The binder, an antibody Fv, covered one face of a helix on the ribonuclease P protein component from Actinomycetes, along with the loops and strand beside it. This surface mixed hydrophobic side chains with charged ones.

Target sequence: MLPKQHKFTSPTDFSRTIKRGRRAGSRTVVVHLNEPDAGATPAHQGGPRVGLIVSKAVGNAVLRHRTSRRLRHVLASLFDALPPTVDIVVRALPASGGASSADLERDLRKALRRLGALHE

Starting design: VH: EVQLVQSGAEVKKPGASVKVSCKASGYTINGRGIHWVRQAPGQGLEWIGGIFAMFDVTIYRRKFQGRVTMTADTSTSTVYMELSSLRSEDTAVYYCARYTRAGLDYWGQGTLVTVSS VL: DVQVTQSPSSLSASVGDRVTITCRSSQSISRSGLSYGISWYLHKPGKAPQLLIYETSKRASGVPDRFSGSGSGTDFTLTISSLQPEDFATYYCMQSLFLTLTFGQGTKVEIK

All structures and binding effects described here were computed predictions, not laboratory measurements. Binder residues are marked heavy or light, and unmarked residues belong to the target. Numbering runs sequentially along each chain, without an antibody scheme. Each trial was compared with the baseline, the best design up to that point, and only substitutions described as kept were carried forward.

## Trial 1: heavy R32 and light G33

Carrying heavy R32->F and light G33->E, the modelled complex appeared less stable than the baseline. Heavy R32 had formed a salt bridge with D80, whereas the phenylalanine only grazed F79 and D80. Light position 33 traded a faint contact with R109 for one with E105. Heavy N30 also lost its hydrogen bond to G46 and its contact with F79, although light F98 reached H73 and V74. The missing salt bridge was a likely cause, but the substitutions were not separated.

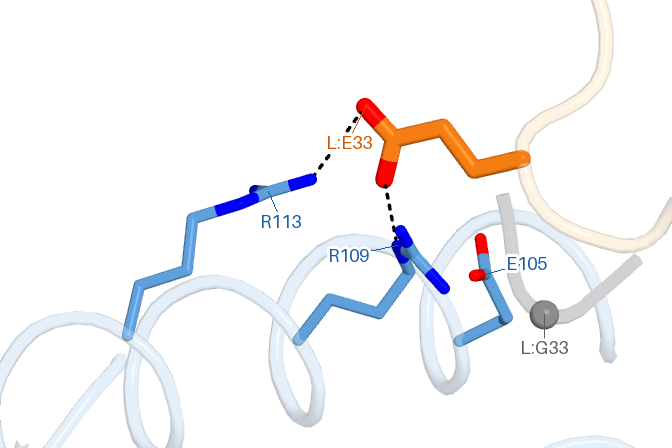
Light G33->E near E105, R109 and R113, with the old binder laid onto the new pose, the old residue gray, the new one orange and the target's residues blue. In every panel, a dashed line is a polar contact in that particular model; the discussion ignores those that don't recur across predictions.

## Trial 2: heavy R101

Predicted binding after heavy R101->K was about the same. Lysine reproduced the arginine's packing against D80 and its hydrogen bonds with D80 and the H119 backbone, so one long, positive side chain apparently stood in for another.

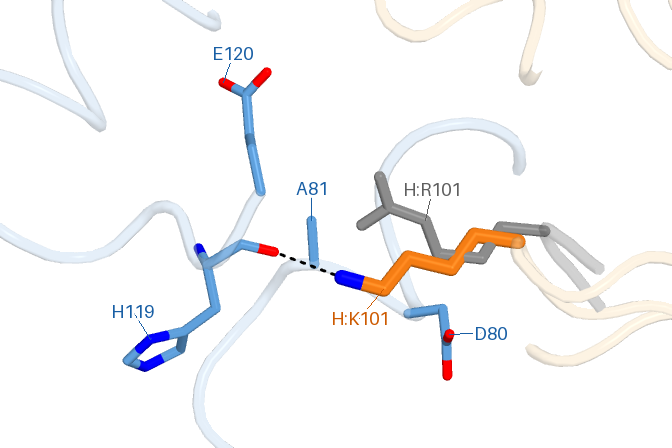
Heavy R101->K beside D80, A81, H119 and E120.

## Trial 3: heavy I59

With heavy I59->K, computed binding roughly stayed put. The isoleucine, in CDR-H2, had rested against H73, while lysine found no steady partner. Heavy F52 and heavy V57 gained contacts as heavy N30 lost some. The isoleucine's packing seemed dispensable, or easily offset.

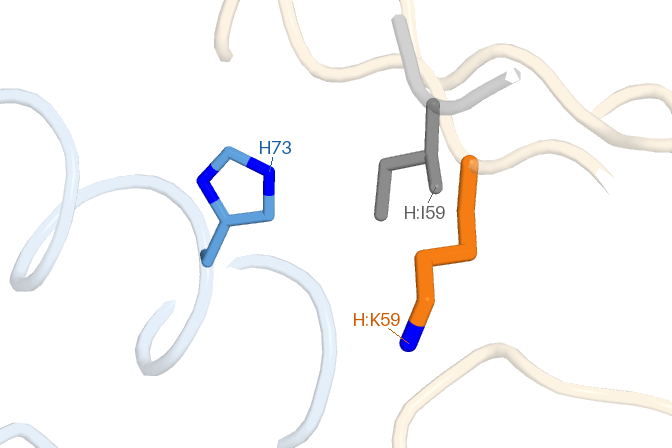
Heavy I59->K near H73.

## Trial 4: heavy Y99

Once heavy Y99->S was in the sequence, predicted affinity was higher, and the substitution was kept. The CDR-H3 tyrosine had made no steady target contact. Serine lightly touched D80, and heavy F55 gained packing against R72. Removing a bulky ring may have let the loops settle against the helix while placing a small hydroxyl near the aspartate.

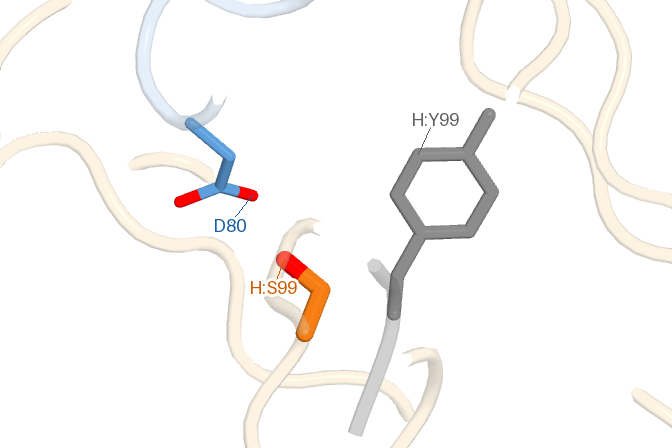
Heavy Y99->S near D80.

## Trial 5: heavy R32

Carrying heavy R32->Y, the complex was predicted to be less stable than the baseline. Arginine had lain against F79 and paired with D80, but tyrosine merely brushed both, and light L34 lost contact with L78. As with phenylalanine earlier, a neutral ring apparently could not replace a positive charge facing the aspartate.

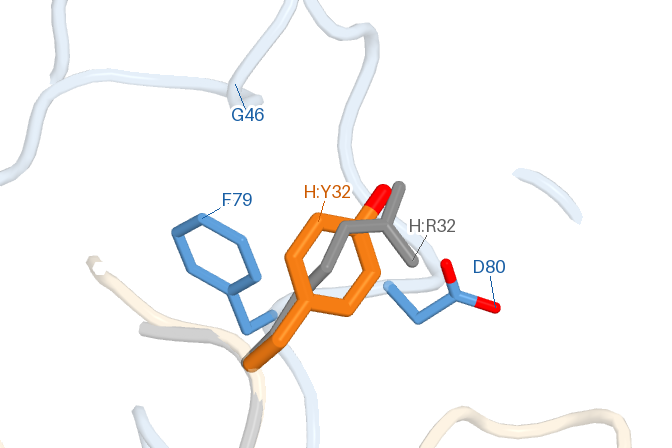
Heavy R32->Y with G46, F79 and D80.

## Trial 6: heavy N30 and light F98

Modelled binding after heavy N30->L and light F98->K was stronger, and both were kept. Heavy position 30 exchanged a hydrogen bond to the G46 backbone for packing against Q5 and H6. In CDR-L3, a phenylalanine that had skimmed S77 became a lysine forming a salt bridge with E105. These gains presumably outweighed the lost contacts of light L34 with L78 and light L99 with H73, though neither substitution could be credited alone.

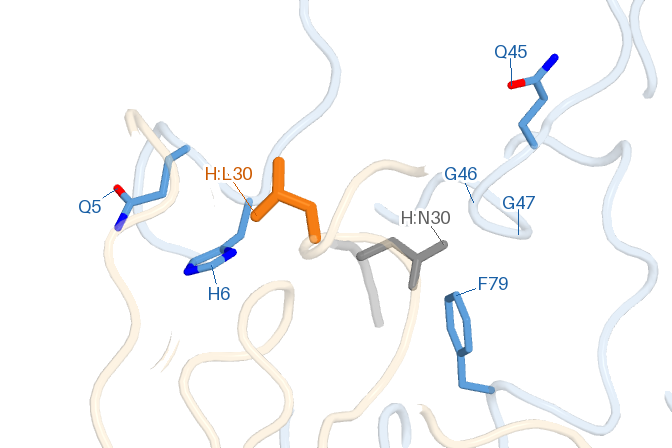
Heavy N30->L among Q5, H6, G46 and F79.

## Trial 7: light S96

With light S96->R, predicted binding went up, and the substitution was kept. Serine had no steady target contact, whereas the longer, positive arginine reached from CDR-L3 to form a salt bridge with D80, the probable source of the gain. Light Y36 also exchanged packing against A81 for a hydrogen bond to the S77 backbone.

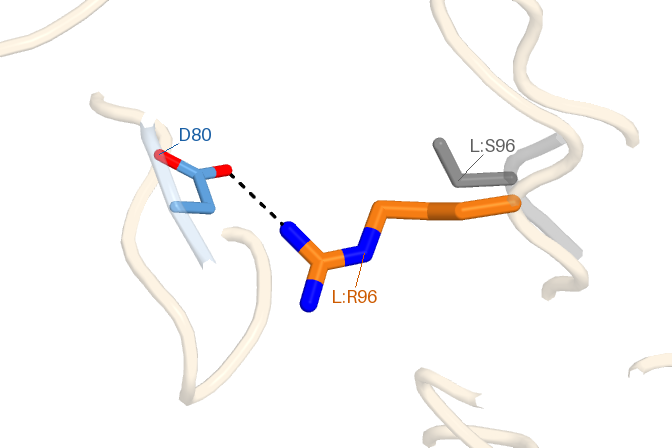
Light S96->R near D80.

## Trial 8: heavy T28

Once heavy T28->Y was in place, expected affinity was essentially unchanged. The CDR-H1 threonine had touched G46. Tyrosine lay against Q45 instead, with a hydrogen bond between their backbones, and heavy F52 reached F79. This looked like an even exchange along the target loop.

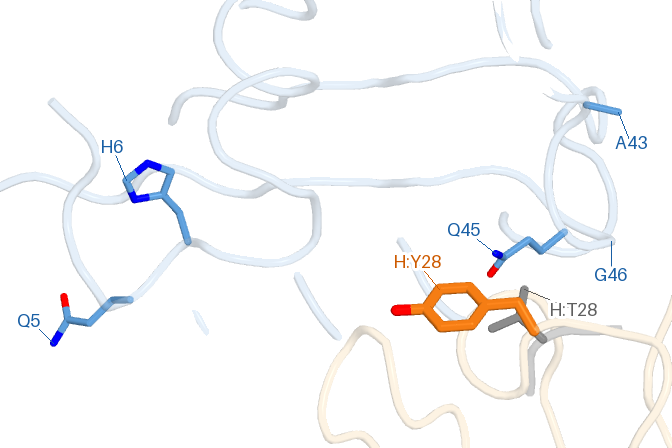
Heavy T28->Y with Q5, H6, Q45 and G46.

## Trial 9: heavy I29 and light R31

Carrying heavy I29->V and light R31->E, the modelled complex appeared about as stable as the baseline. Neither position steadily touched the target before or after, which may explain why even a charge reversal was tolerated. New contacts elsewhere, with F79 and A81, brought no evident benefit.

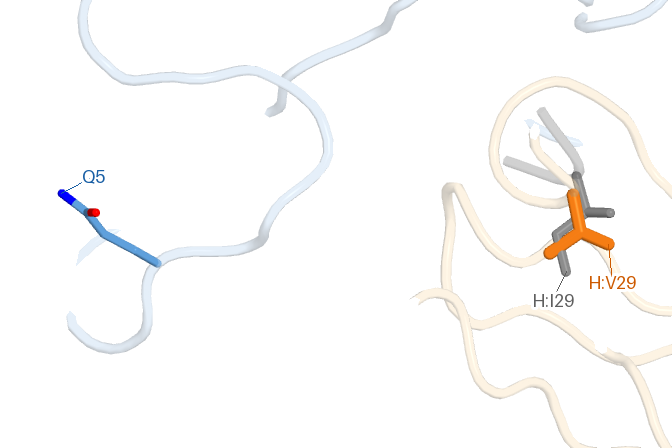
Heavy I29->V near Q5.

## Trial 10: heavy F55

Predicted binding after heavy F55->W was far weaker. The CDR-H2 phenylalanine had nestled among V50, R72, L75, A76 and F79, with its backbone hydrogen-bonded to R72. Tryptophan retained all of this and added H6, so the contacts did not explain the drop. The larger ring may have fitted this mostly hydrophobic patch poorly.

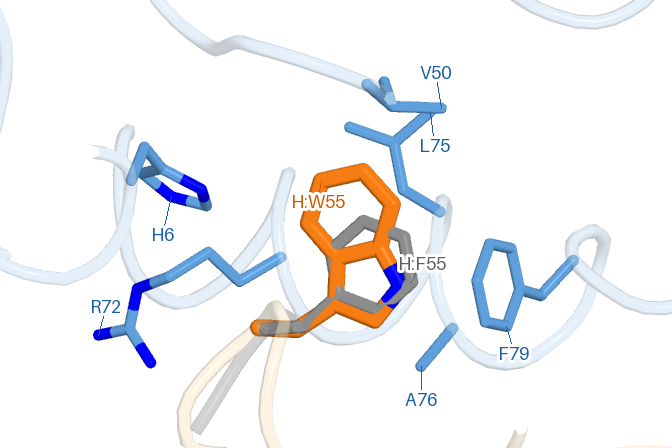
Heavy F55->W among H6, V50, R72, L75, A76 and F79.

## Trial 11: heavy G26 and heavy V57

With heavy G26->S and heavy V57->W, computed binding went down sharply. Heavy position 26 had no steady target contact in either form. Tryptophan touched R72, H73 and A76 as valine had, but the binder shifted, parting heavy F52 from A76 and heavy M54 from R49 and F79. Extra bulk against the helix plausibly displaced CDR-H2, although the tryptophan was not tried alone.

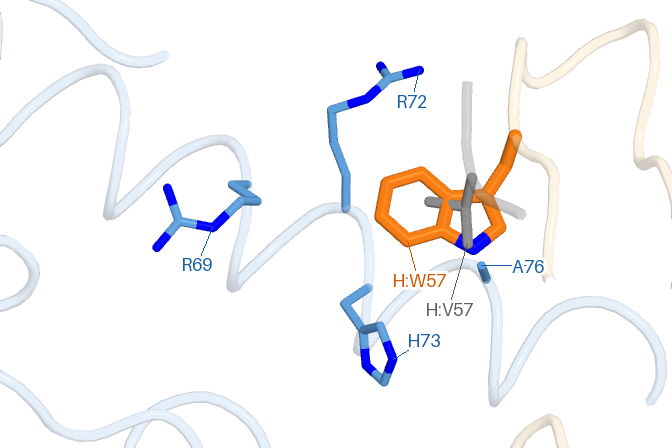
Heavy V57->W beside R69, R72, H73 and A76.

## Trial 12: heavy R101

Once heavy R101->L was in the sequence, predicted affinity was much as before. Leucine gave up the hydrogen bond to the H119 backbone but still touched that residue and met D80, while light E55 gained a hydrogen bond to H119. Positive charge therefore seemed unnecessary here.

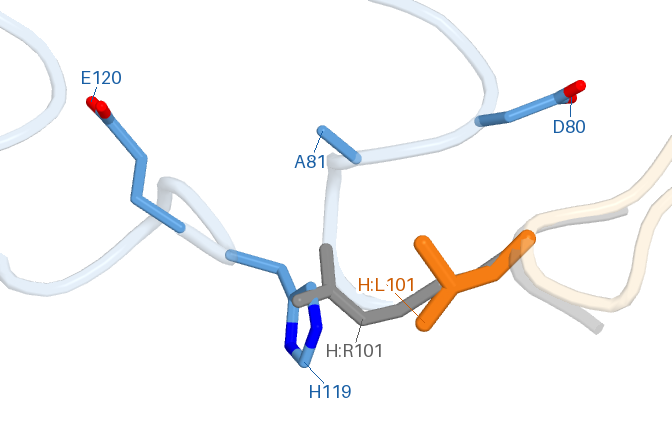
Heavy R101->L beside D80, A81, H119 and E120.

## Trial 13: light Y36

Carrying light Y36->F, the complex was predicted to be about as stable as the baseline. Removing the hydroxyl from this CDR-L1 residue cost a hydrogen bond to the S77 backbone, while the ring stayed against D80. The bond probably added little, as often happens when water can satisfy the same groups.

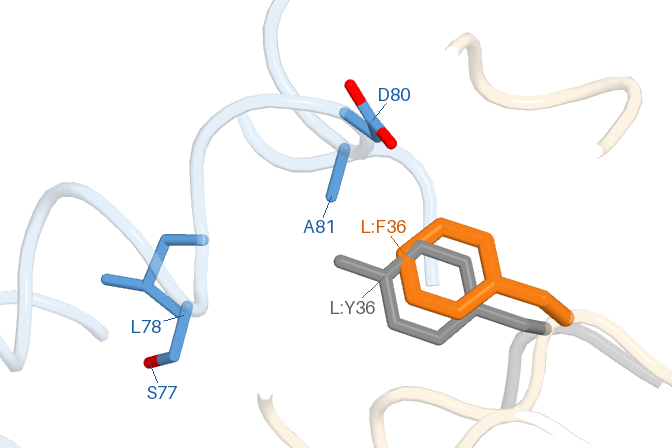
Light Y36->F with S77, L78, D80 and A81.

## Trial 14: heavy L30

Modelled binding after heavy L30->Q was about the same. Leucine had by then been resting against K7, and glutamine only grazed F79. This tolerance hinted that light K98 mattered more in trial 6, without proving it.

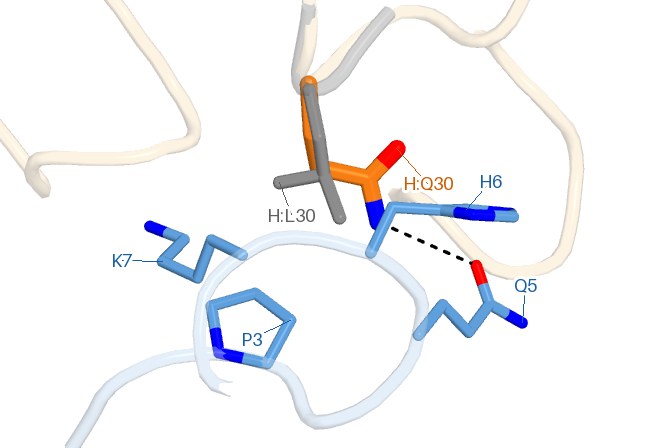
Heavy L30->Q near P3, Q5, H6 and K7.

## Trial 15: heavy D56 and heavy I59

With heavy D56->S and heavy I59->T, predicted binding held roughly steady. The aspartate's backbone hydrogen bond to R72 gave way to a faint touch from serine, and threonine lost the isoleucine's slight contact with H73. Light Y36 also lost its bond to S77. None of these interactions seemed essential.

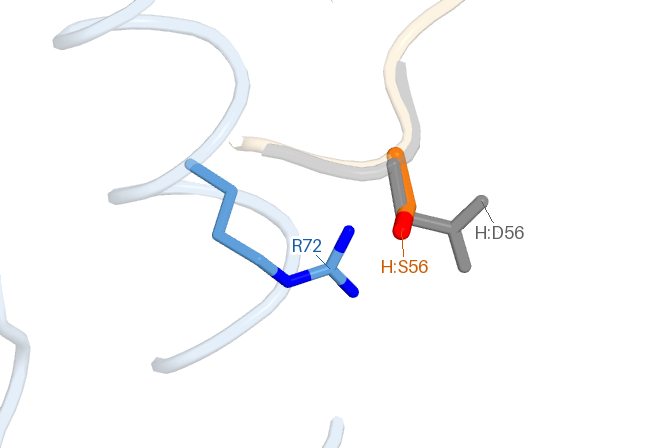
Heavy D56->S near R72.

## The best design and what the predictions favored

The best design came from trial 7 and combined heavy Y99->S, heavy N30->L, light F98->K and light S96->R. It was predicted to bind far better than the start, with a confidently modelled interface.

Final design: VH: EVQLVQSGAEVKKPGASVKVSCKASGYTILGRGIHWVRQAPGQGLEWIGGIFAMFDVTIYRRKFQGRVTMTADTSTSTVYMELSSLRSEDTAVYYCARSTRAGLDYWGQGTLVTVSS VL: DVQVTQSPSSLSASVGDRVTITCRSSQSISRSGLSYGISWYLHKPGKAPQLLIYETSKRASGVPDRFSGSGSGTDFTLTISSLQPEDFATYYCMQRLKLTLTFGQGTKVEIK

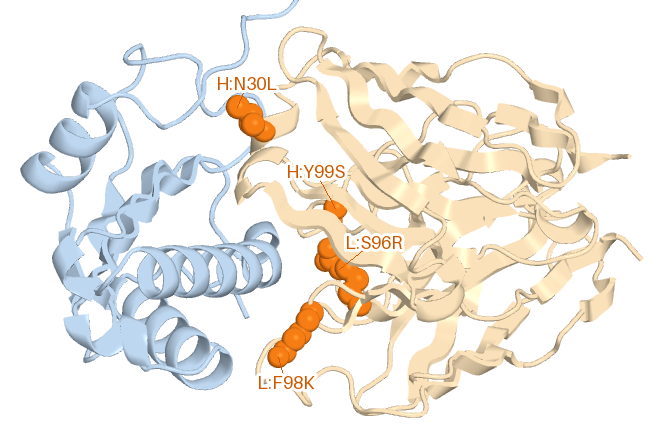
The whole final complex, with the target pale blue, the binder pale orange and the side chains that differ from the start as orange spheres.

The predictions favored hydrophobic side chains of limited size against the helix from R72 to F79. Phenylalanine at heavy position 55 sat at the center, supported by heavy F52, heavy M54, heavy V57 and light L99. Around this patch, they favored positive charges facing the target's acidic residues: light R96 at D80 and, less certainly, light K98 at E105. Small, polar heavy S99, hydrogen-bonded to D80 in the final model, was preferred to tyrosine. Arginine was also preferred at heavy position 32, although its earlier salt bridge was not among the final contacts.

The predictions argued against tryptophan at heavy position 55, probably against it at heavy position 57, and against aromatic replacements for heavy R32. Heavy positions 28, 29, 30, 56, 59 and 101 and light positions 31 and 36 tolerated the substitutions tried, and an extra contact or hydrogen bond did not by itself mean stronger predicted binding.